An arginine on a loop of the target, the DsbD N-terminal domain-containing thiol:disulfide interchange protein from Deinococcus, stood out at this binding site. It offered a positive charge beside strands bearing valine, phenylalanine and histidine side chains.

Target sequence: MIPALLLAATLGGAPSVPALTVSVRPPPGVGFNVRGPSLITVQAGTYRREFPLTGVPDPTYPDAFRAVRPLSVRLPARVRGPVTLHAHLFLCDRVSGVCTVQEHTRRVTLKAGTTVPVVLQLPAER

Starting nanobody: QVQLVESGGGLVQAGGSLRLSCAASRRTSTIIIMAWFRQAPGKEREFVAKIEVYSGDTTYGDSVKGRFTISRDKGKNTVYLQMDSLKPEDTAVYYCAASKTLSLRGPLEPYDYWGQGTQVTVSS

Modelled complex:
Amino acid sequence: MIPALLLAATLGGAPSVPALTVSVRPPPGVGFNVRGPSLITVQAGTYRREFPLTGVPDPTYPDAFRAVRPLSVRLPARVRGPVTLHAHLFLCDRVSGVCTVQEHTRRVTLKAGTTVPVVLQLPAER
Amino acid sequence: QVQLVESGGGLVQAGGSLRLSCAASRRTSTIIIMAWFRQAPGKEREFVAKIEVYSGDTTYGDSVKGRFTISRDKGKNTVYLQMDSLKPEDTAVYYCAASKTLSLRGPLEPYDYWGQGTQVTVSS
């Protein structure tokens, strides 16, 4: 008799890992507007899913997050190869107090069994 | 590049209601504020209401607070102004405006886009 735990171990493939991680790095003095839902949209063919970014509070500046946490994206196995990331970001310049919405696009290629790291380094405000 | 088109103006009796609409000509994903202004003949343009598009936060001018409601239809890129308990002093051309910026430091925001206006006339 094989215990259920041993059966799970013998049937297990590689642990599921995220298909990609997304880090967003604003320029100095720029944070993320707490009143706006910053999003990463992943698109590949007919697949399209929105992933909200989670803000890190700044106790000294309550109107803007000082950062967003890296996003771990898990996708169905059928989503492979090239994908497009659309970032829709709510930003505030902490010095001027001016807030905007910026859109950024990045193309990446998924690899089976690995996590693709993506870093969005944002330019200075346009 | 973005055109705003107002509709729903007209003649209405005092105490009546009217609903204005403002439609954007294209997707407005970088617009952060939509607003209504009004201007009566011989007067300065007056702020009526604004909505922060993504948070839903609203702000009203003192003369309309409690009587007017600004709202949006996320799916249609349309902003509305519900005007209730209308008074003759509400008679004006009503303008829709939109901004790609929000200033946390000041009471006035630059508005990047303006509509042509729609006439509202409130008879006594």

All structures and binding outcomes here were computed predictions, and none was measured. Numbering runs sequentially along each chain, without an antibody scheme.

The arginine, R35, formed salt bridges with E52 and D57 in the binder's CDR2, while neighbouring Y54 lay against the target's H88, F90 and V101. CDR1 met target H88, V101 and E103, and CDR3 made backbone hydrogen bonds with target G97 and C99. Each variant was built on and compared with the working design, the best one so far.

## Variant 1: S55Y

Binder S55, in CDR2, only grazed the target's R35. With tyrosine in its place, the variant came out ahead in the prediction and became the working design.

Y55 rested against R35 and hydrogen-bonded to target N33 and the backbone of G36, although binder T30 lost its packing with target E103. The gain probably came from reach and shape, since a tyrosine can lay its ring along an arginine and still offer a hydroxyl to polar groups beyond.

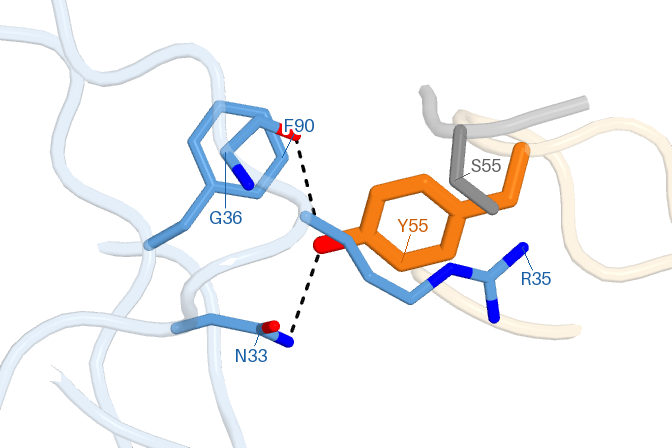
S55Y is shown with target N33, R35, G36 and F90, with the old side chain in gray, the new one in orange and target residues in blue. These views use one predicted model apiece and draw its polar contacts as dashes; the text follows the consensus of the predictions, so the two can differ.

## Variant 2: L102Q

In CDR3, binder L102 formed a main-chain hydrogen bond with target C99. Substituting glutamine was predicted to improve binding, and the change was carried forward.

The same bond persisted and no new contact appeared, so the contacts left the gain unexplained. A polar side chain may simply have suited a position where leucine had no target surface to pack against.

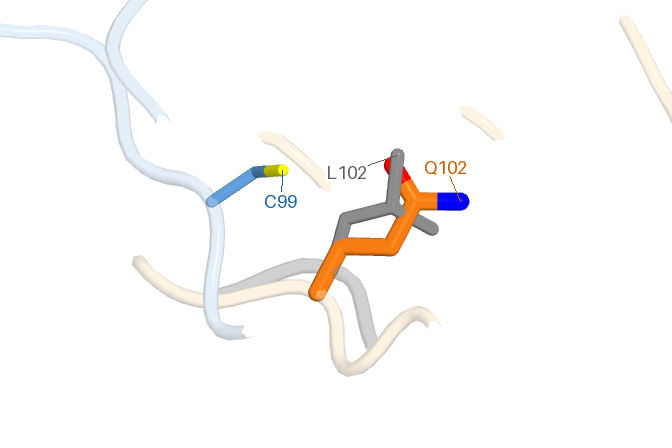
L102Q is shown beside target C99.

## Variant 3: T30F and I32W

Two CDR1 residues became aromatic: T30, which brushed the target's V101, and I32, which packed against it. The pair ranked far worse and was dropped.

No reliable binding pose emerged, so new contacts could not be assigned. Crowding near V101 was a plausible cause, but neither substitution was tested alone.

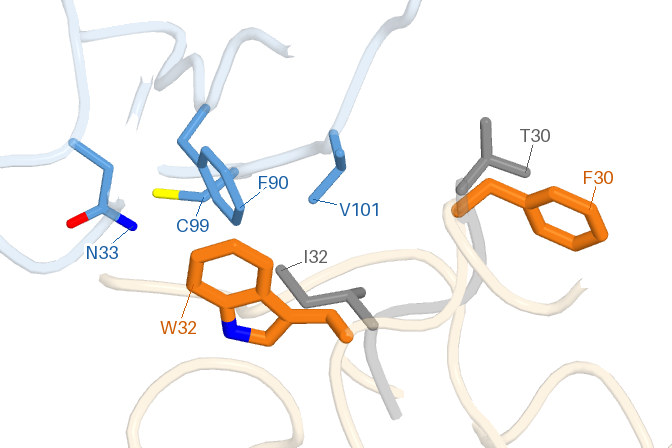
I32W and T30F are shown with target N33, F90, C99 and V101.

## Variant 4: S29K and R105K

Lysine replaced both S29 in CDR1, which hydrogen-bonded to and lay against target E103, and R105 in CDR3, which skimmed target G97. The predicted ranking hardly moved, and the working design stayed.

K29 packed against target H88 and E103 and made a backbone hydrogen bond with H88, but it lost the bond to E103 and brought its charge near the target's R48. These effects may have cancelled. K105 remained as peripheral as the arginine had been.

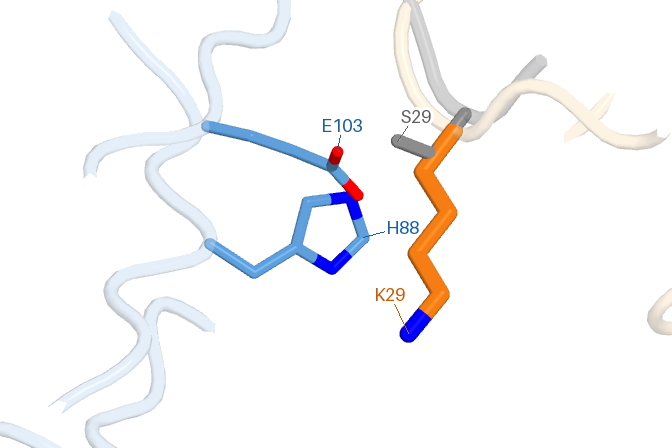
S29K is shown with target H88 and E103.

## Variant 5: T30E and E52M

This variant altered binder T30, at the fringe of target V101, and binder E52, a salt-bridge partner of R35. It performed about level with the working design in silico and was not adopted.

E30 stayed at the fringe, and M52 found no stable contact with the target. The E52 salt bridge therefore seemed dispensable here, perhaps because binder D57 still paired with R35, though compensation by T30E could not be excluded.

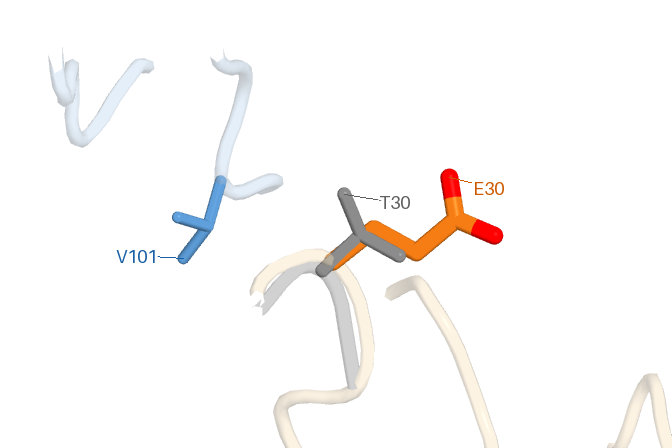
T30E is shown near target V101.

## Variant 6: Y55S

In the working design, binder Y55 packed against target R35 and F90 and hydrogen-bonded to the G36 backbone. Restoring serine put the variant far behind in the prediction, so tyrosine was retained.

S55 scarcely reached R35. Binder T30 regained contact with target E103, but S29 stopped packing there and Y54 lost its packing with target V101. The tyrosine apparently helped seat its neighbours as well as supplying contacts of its own.

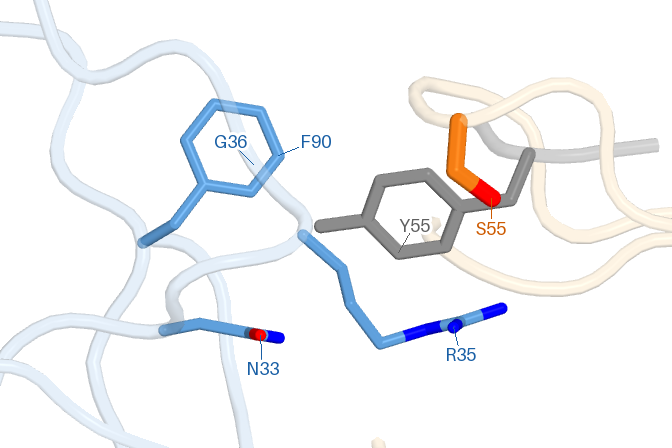
Y55S is shown with target N33, R35, G36 and F90.

## Variant 7: E52I and Q102N

Isoleucine replaced binder E52, which paired with R35, and asparagine replaced binder Q102, whose backbone bonded to target C99. Together they were predicted to impair binding severely and were discarded.

N102 kept the backbone bond, whereas I52 made no lasting target contact. Binder Y55 also lost its hold on target G36 and F90. Because variant 5 had tolerated losing the salt bridge, that loss alone was an unlikely explanation. The branched isoleucine may have disturbed CDR2, or the shorter amide may have mattered in CDR3.

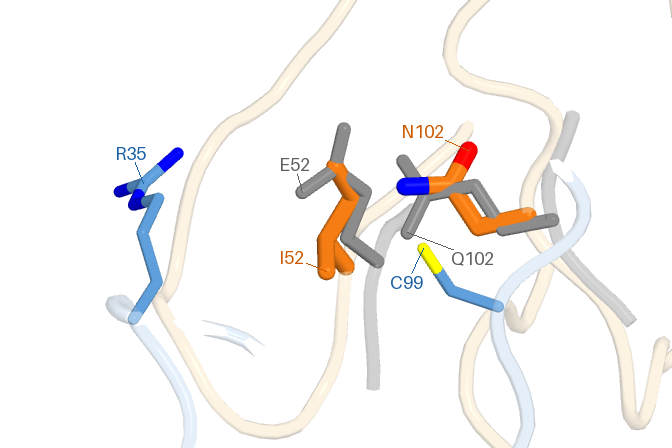
Q102N and E52I are shown with target R35 and C99.

## Variant 8: Y55D

Aspartate took the place of binder Y55 and its contacts with target R35, F90 and G36. The variant underperformed by a wide margin in silico and was set aside.

D55 did form a salt bridge with R35, and binder S29 gained a backbone hydrogen bond to target H88. However, the F90 and G36 contacts disappeared, and binder Y54 lost its interactions with target H88 and V101. Another charge beside R35 seemed a poor exchange for a ring that covered surface.

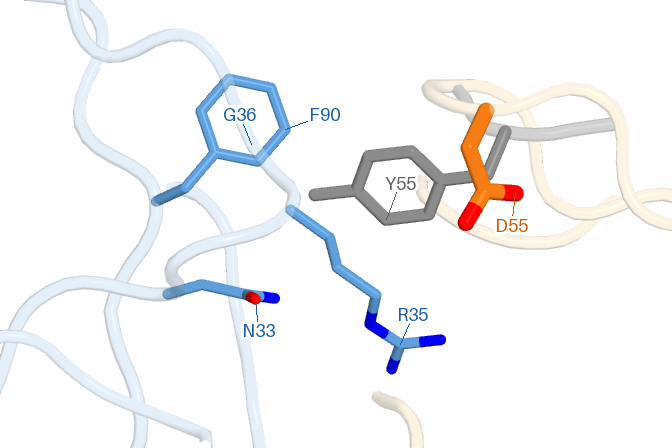
Y55D is shown with target N33, R35, G36 and F90.

## Variant 9: T30R

Binder T30, in only glancing contact with target V101, became arginine. The prediction was essentially unchanged, and so was the working design.

R30 brushed target V101, Q102 and E103 without forming a salt bridge, while binder R105 gained a hydrogen bond to target Y61. Together with variant 5, this suggested that position 30 was exposed enough to accept either charge.

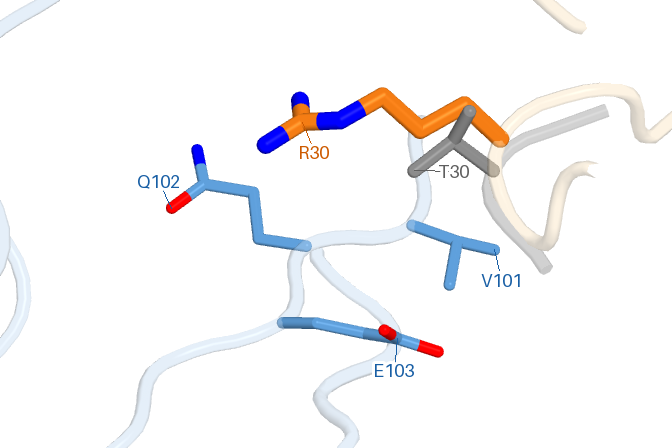
T30R is shown with target V101, Q102 and E103.

## Variant 10: I32P

Proline was substituted for binder I32, which sat against the target's V101. This was expected to hurt binding greatly, and isoleucine stayed.

P32 still packed against V101, but its surroundings shifted. Binder T30 settled against target V101 and E103, S29 traded packing with E103 for a backbone bond to H88, and Y55 lost target G36 and F90. Proline restricts the backbone and lacks an amide hydrogen, so it may have reshaped CDR1 and unsettled the adjacent CDR2.

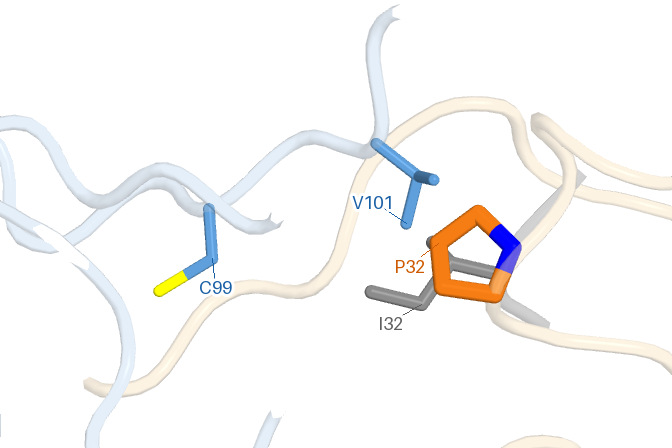
I32P is shown with target C99 and V101.

## Variant 11: D57E

Binder D57, salt-bridged to R35, was lengthened by one methylene to glutamate. The variant ranked worse and was not kept.

The salt bridge survived, but binder Y55 again lost its contacts with target G36 and F90. The longer acid may have held the arginine or the loop in a position less suited to the tyrosine.

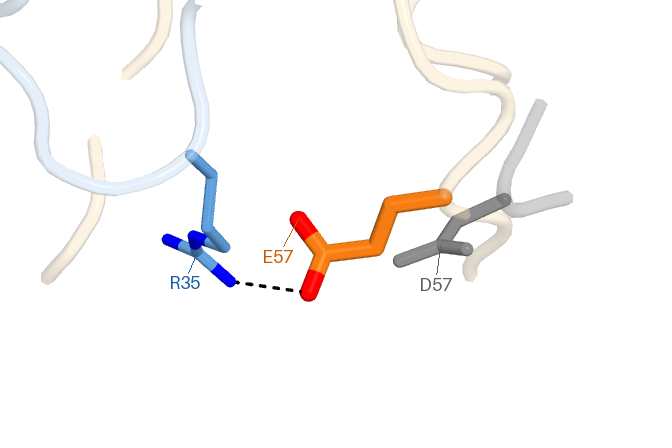
D57E is shown with target R35.

## Variant 12: S29A and Y55N

These substitutions removed binder S29, with its hydrogen bond to target E103, and binder Y55, which spanned target R35, F90 and G36. The combination came out behind in the prediction and went no further.

A29 still packed against E103 but could not hydrogen-bond to it, and N55 offered only a bond to the R35 backbone. Losing the ring was a likely contributor, given variants 6 and 8, although the two effects were not separated.

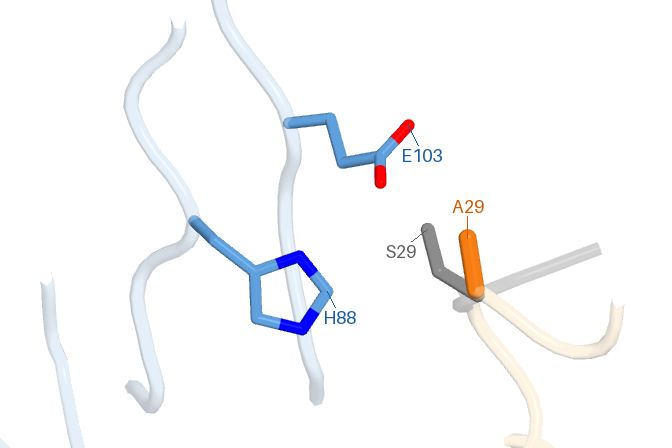
S29A is shown with target H88 and E103.

## Variant 13: T101I

In CDR3, binder T101 lay against target V98. Isoleucine made no appreciable difference to predicted binding, so threonine remained.

I101 packed against the same valine. Elsewhere, binder Y55 gained packing with target N33, and R105 bonded to the target's R94 backbone. Against this, the E52 salt bridge, the S29 packing with E103 and a Y54 hydrogen bond to H88 were lost. Extra hydrophobicity at this position seemed to bring no net benefit.

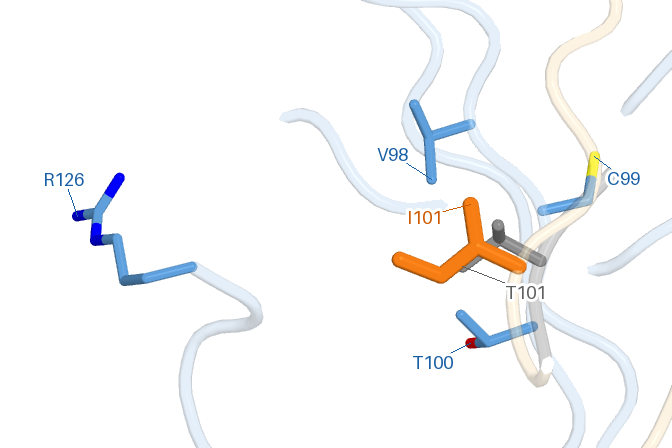
T101I is shown with target V98, C99, T100 and R126.

## Variant 14: S29Y and T30R

Tyrosine replaced binder S29, the hydrogen-bond partner of target E103, and arginine replaced T30 at the edge of target V101. This variant outperformed the working design in silico and succeeded it.

Y29 stretched along the target strand over V101, Q102 and E103, while R30 barely reached V101. The serine's hydrogen bond was gone, as was the one between binder Y54 and target H88. Since T30R alone had been neutral, the tyrosine's broader packing probably supplied the gain, though it might have depended on the arginine.

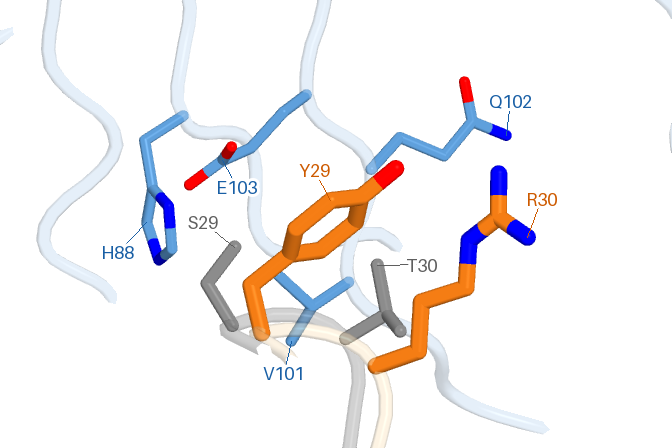
S29Y and T30R are shown with target H88, V101, Q102 and E103.

## Variant 15: Y29F

Phenylalanine removed just the hydroxyl from binder Y29, which covered target V101, Q102 and E103. The substitution was predicted to impair binding, and tyrosine was kept.

F29 covered the same residues, and binder Y55 even gained a hydrogen bond to target N33, so the contacts did not account for the decline. The hydroxyl may have suited this partly polar surface better than a bare ring did.

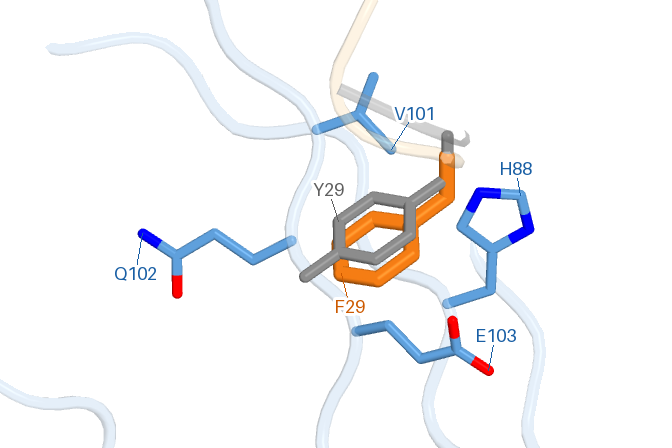
Y29F is shown with target H88, V101, Q102 and E103.

## The final design

The best design overall was variant 14, carrying S29Y, T30R, S55Y and L102Q. It ranked far better than the starting nanobody, and its interface was modelled with confidence.

Final sequence: QVQLVESGGGLVQAGGSLRLSCAASRRTYRIIIMAWFRQAPGKEREFVAKIEVYYGDTTYGDSVKGRFTISRDKGKNTVYLQMDSLKPEDTAVYYCAASKTQSLRGPLEPYDYWGQGTQVTVSS

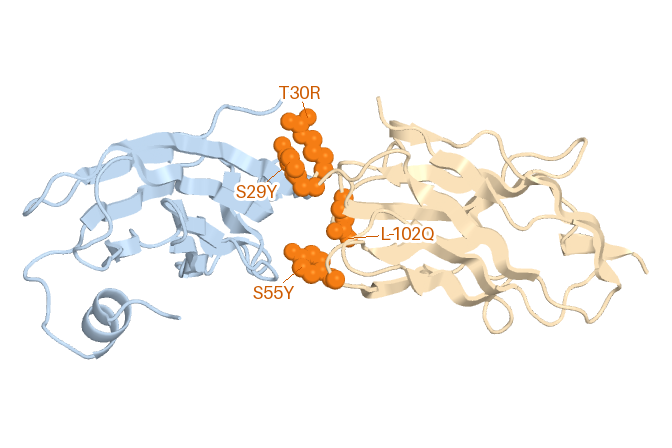
The final complex is shown with the target in pale blue, the binder in pale orange and the side chains that differ from the start as orange spheres.

The predictions favored tyrosines laid over this target's surface: binder Y55 against R35 and F90 with a hydrogen bond to the G36 backbone, and binder Y29 along V101, Q102 and E103. The top design also kept Y54 on target H88, F90 and V101, and I32 on V101. Of the acids facing R35, binder D57 was preferred to glutamate, while E52 appeared less essential. CDR3 held target G97 and C99 through the backbones of L104 and Q102, and glutamine was favored over leucine at binder position 102. Binder positions 30 and 101 were comparatively permissive.

The predictions disfavored small polar or acidic residues at binder position 55, phenylalanine at 29, proline at 32, and the pairs T30F with I32W and E52I with Q102N. Several poorly ranked variants kept their local contact yet loosened Y55 from G36 and F90, so the modelled target favored changes that left that tyrosine seated.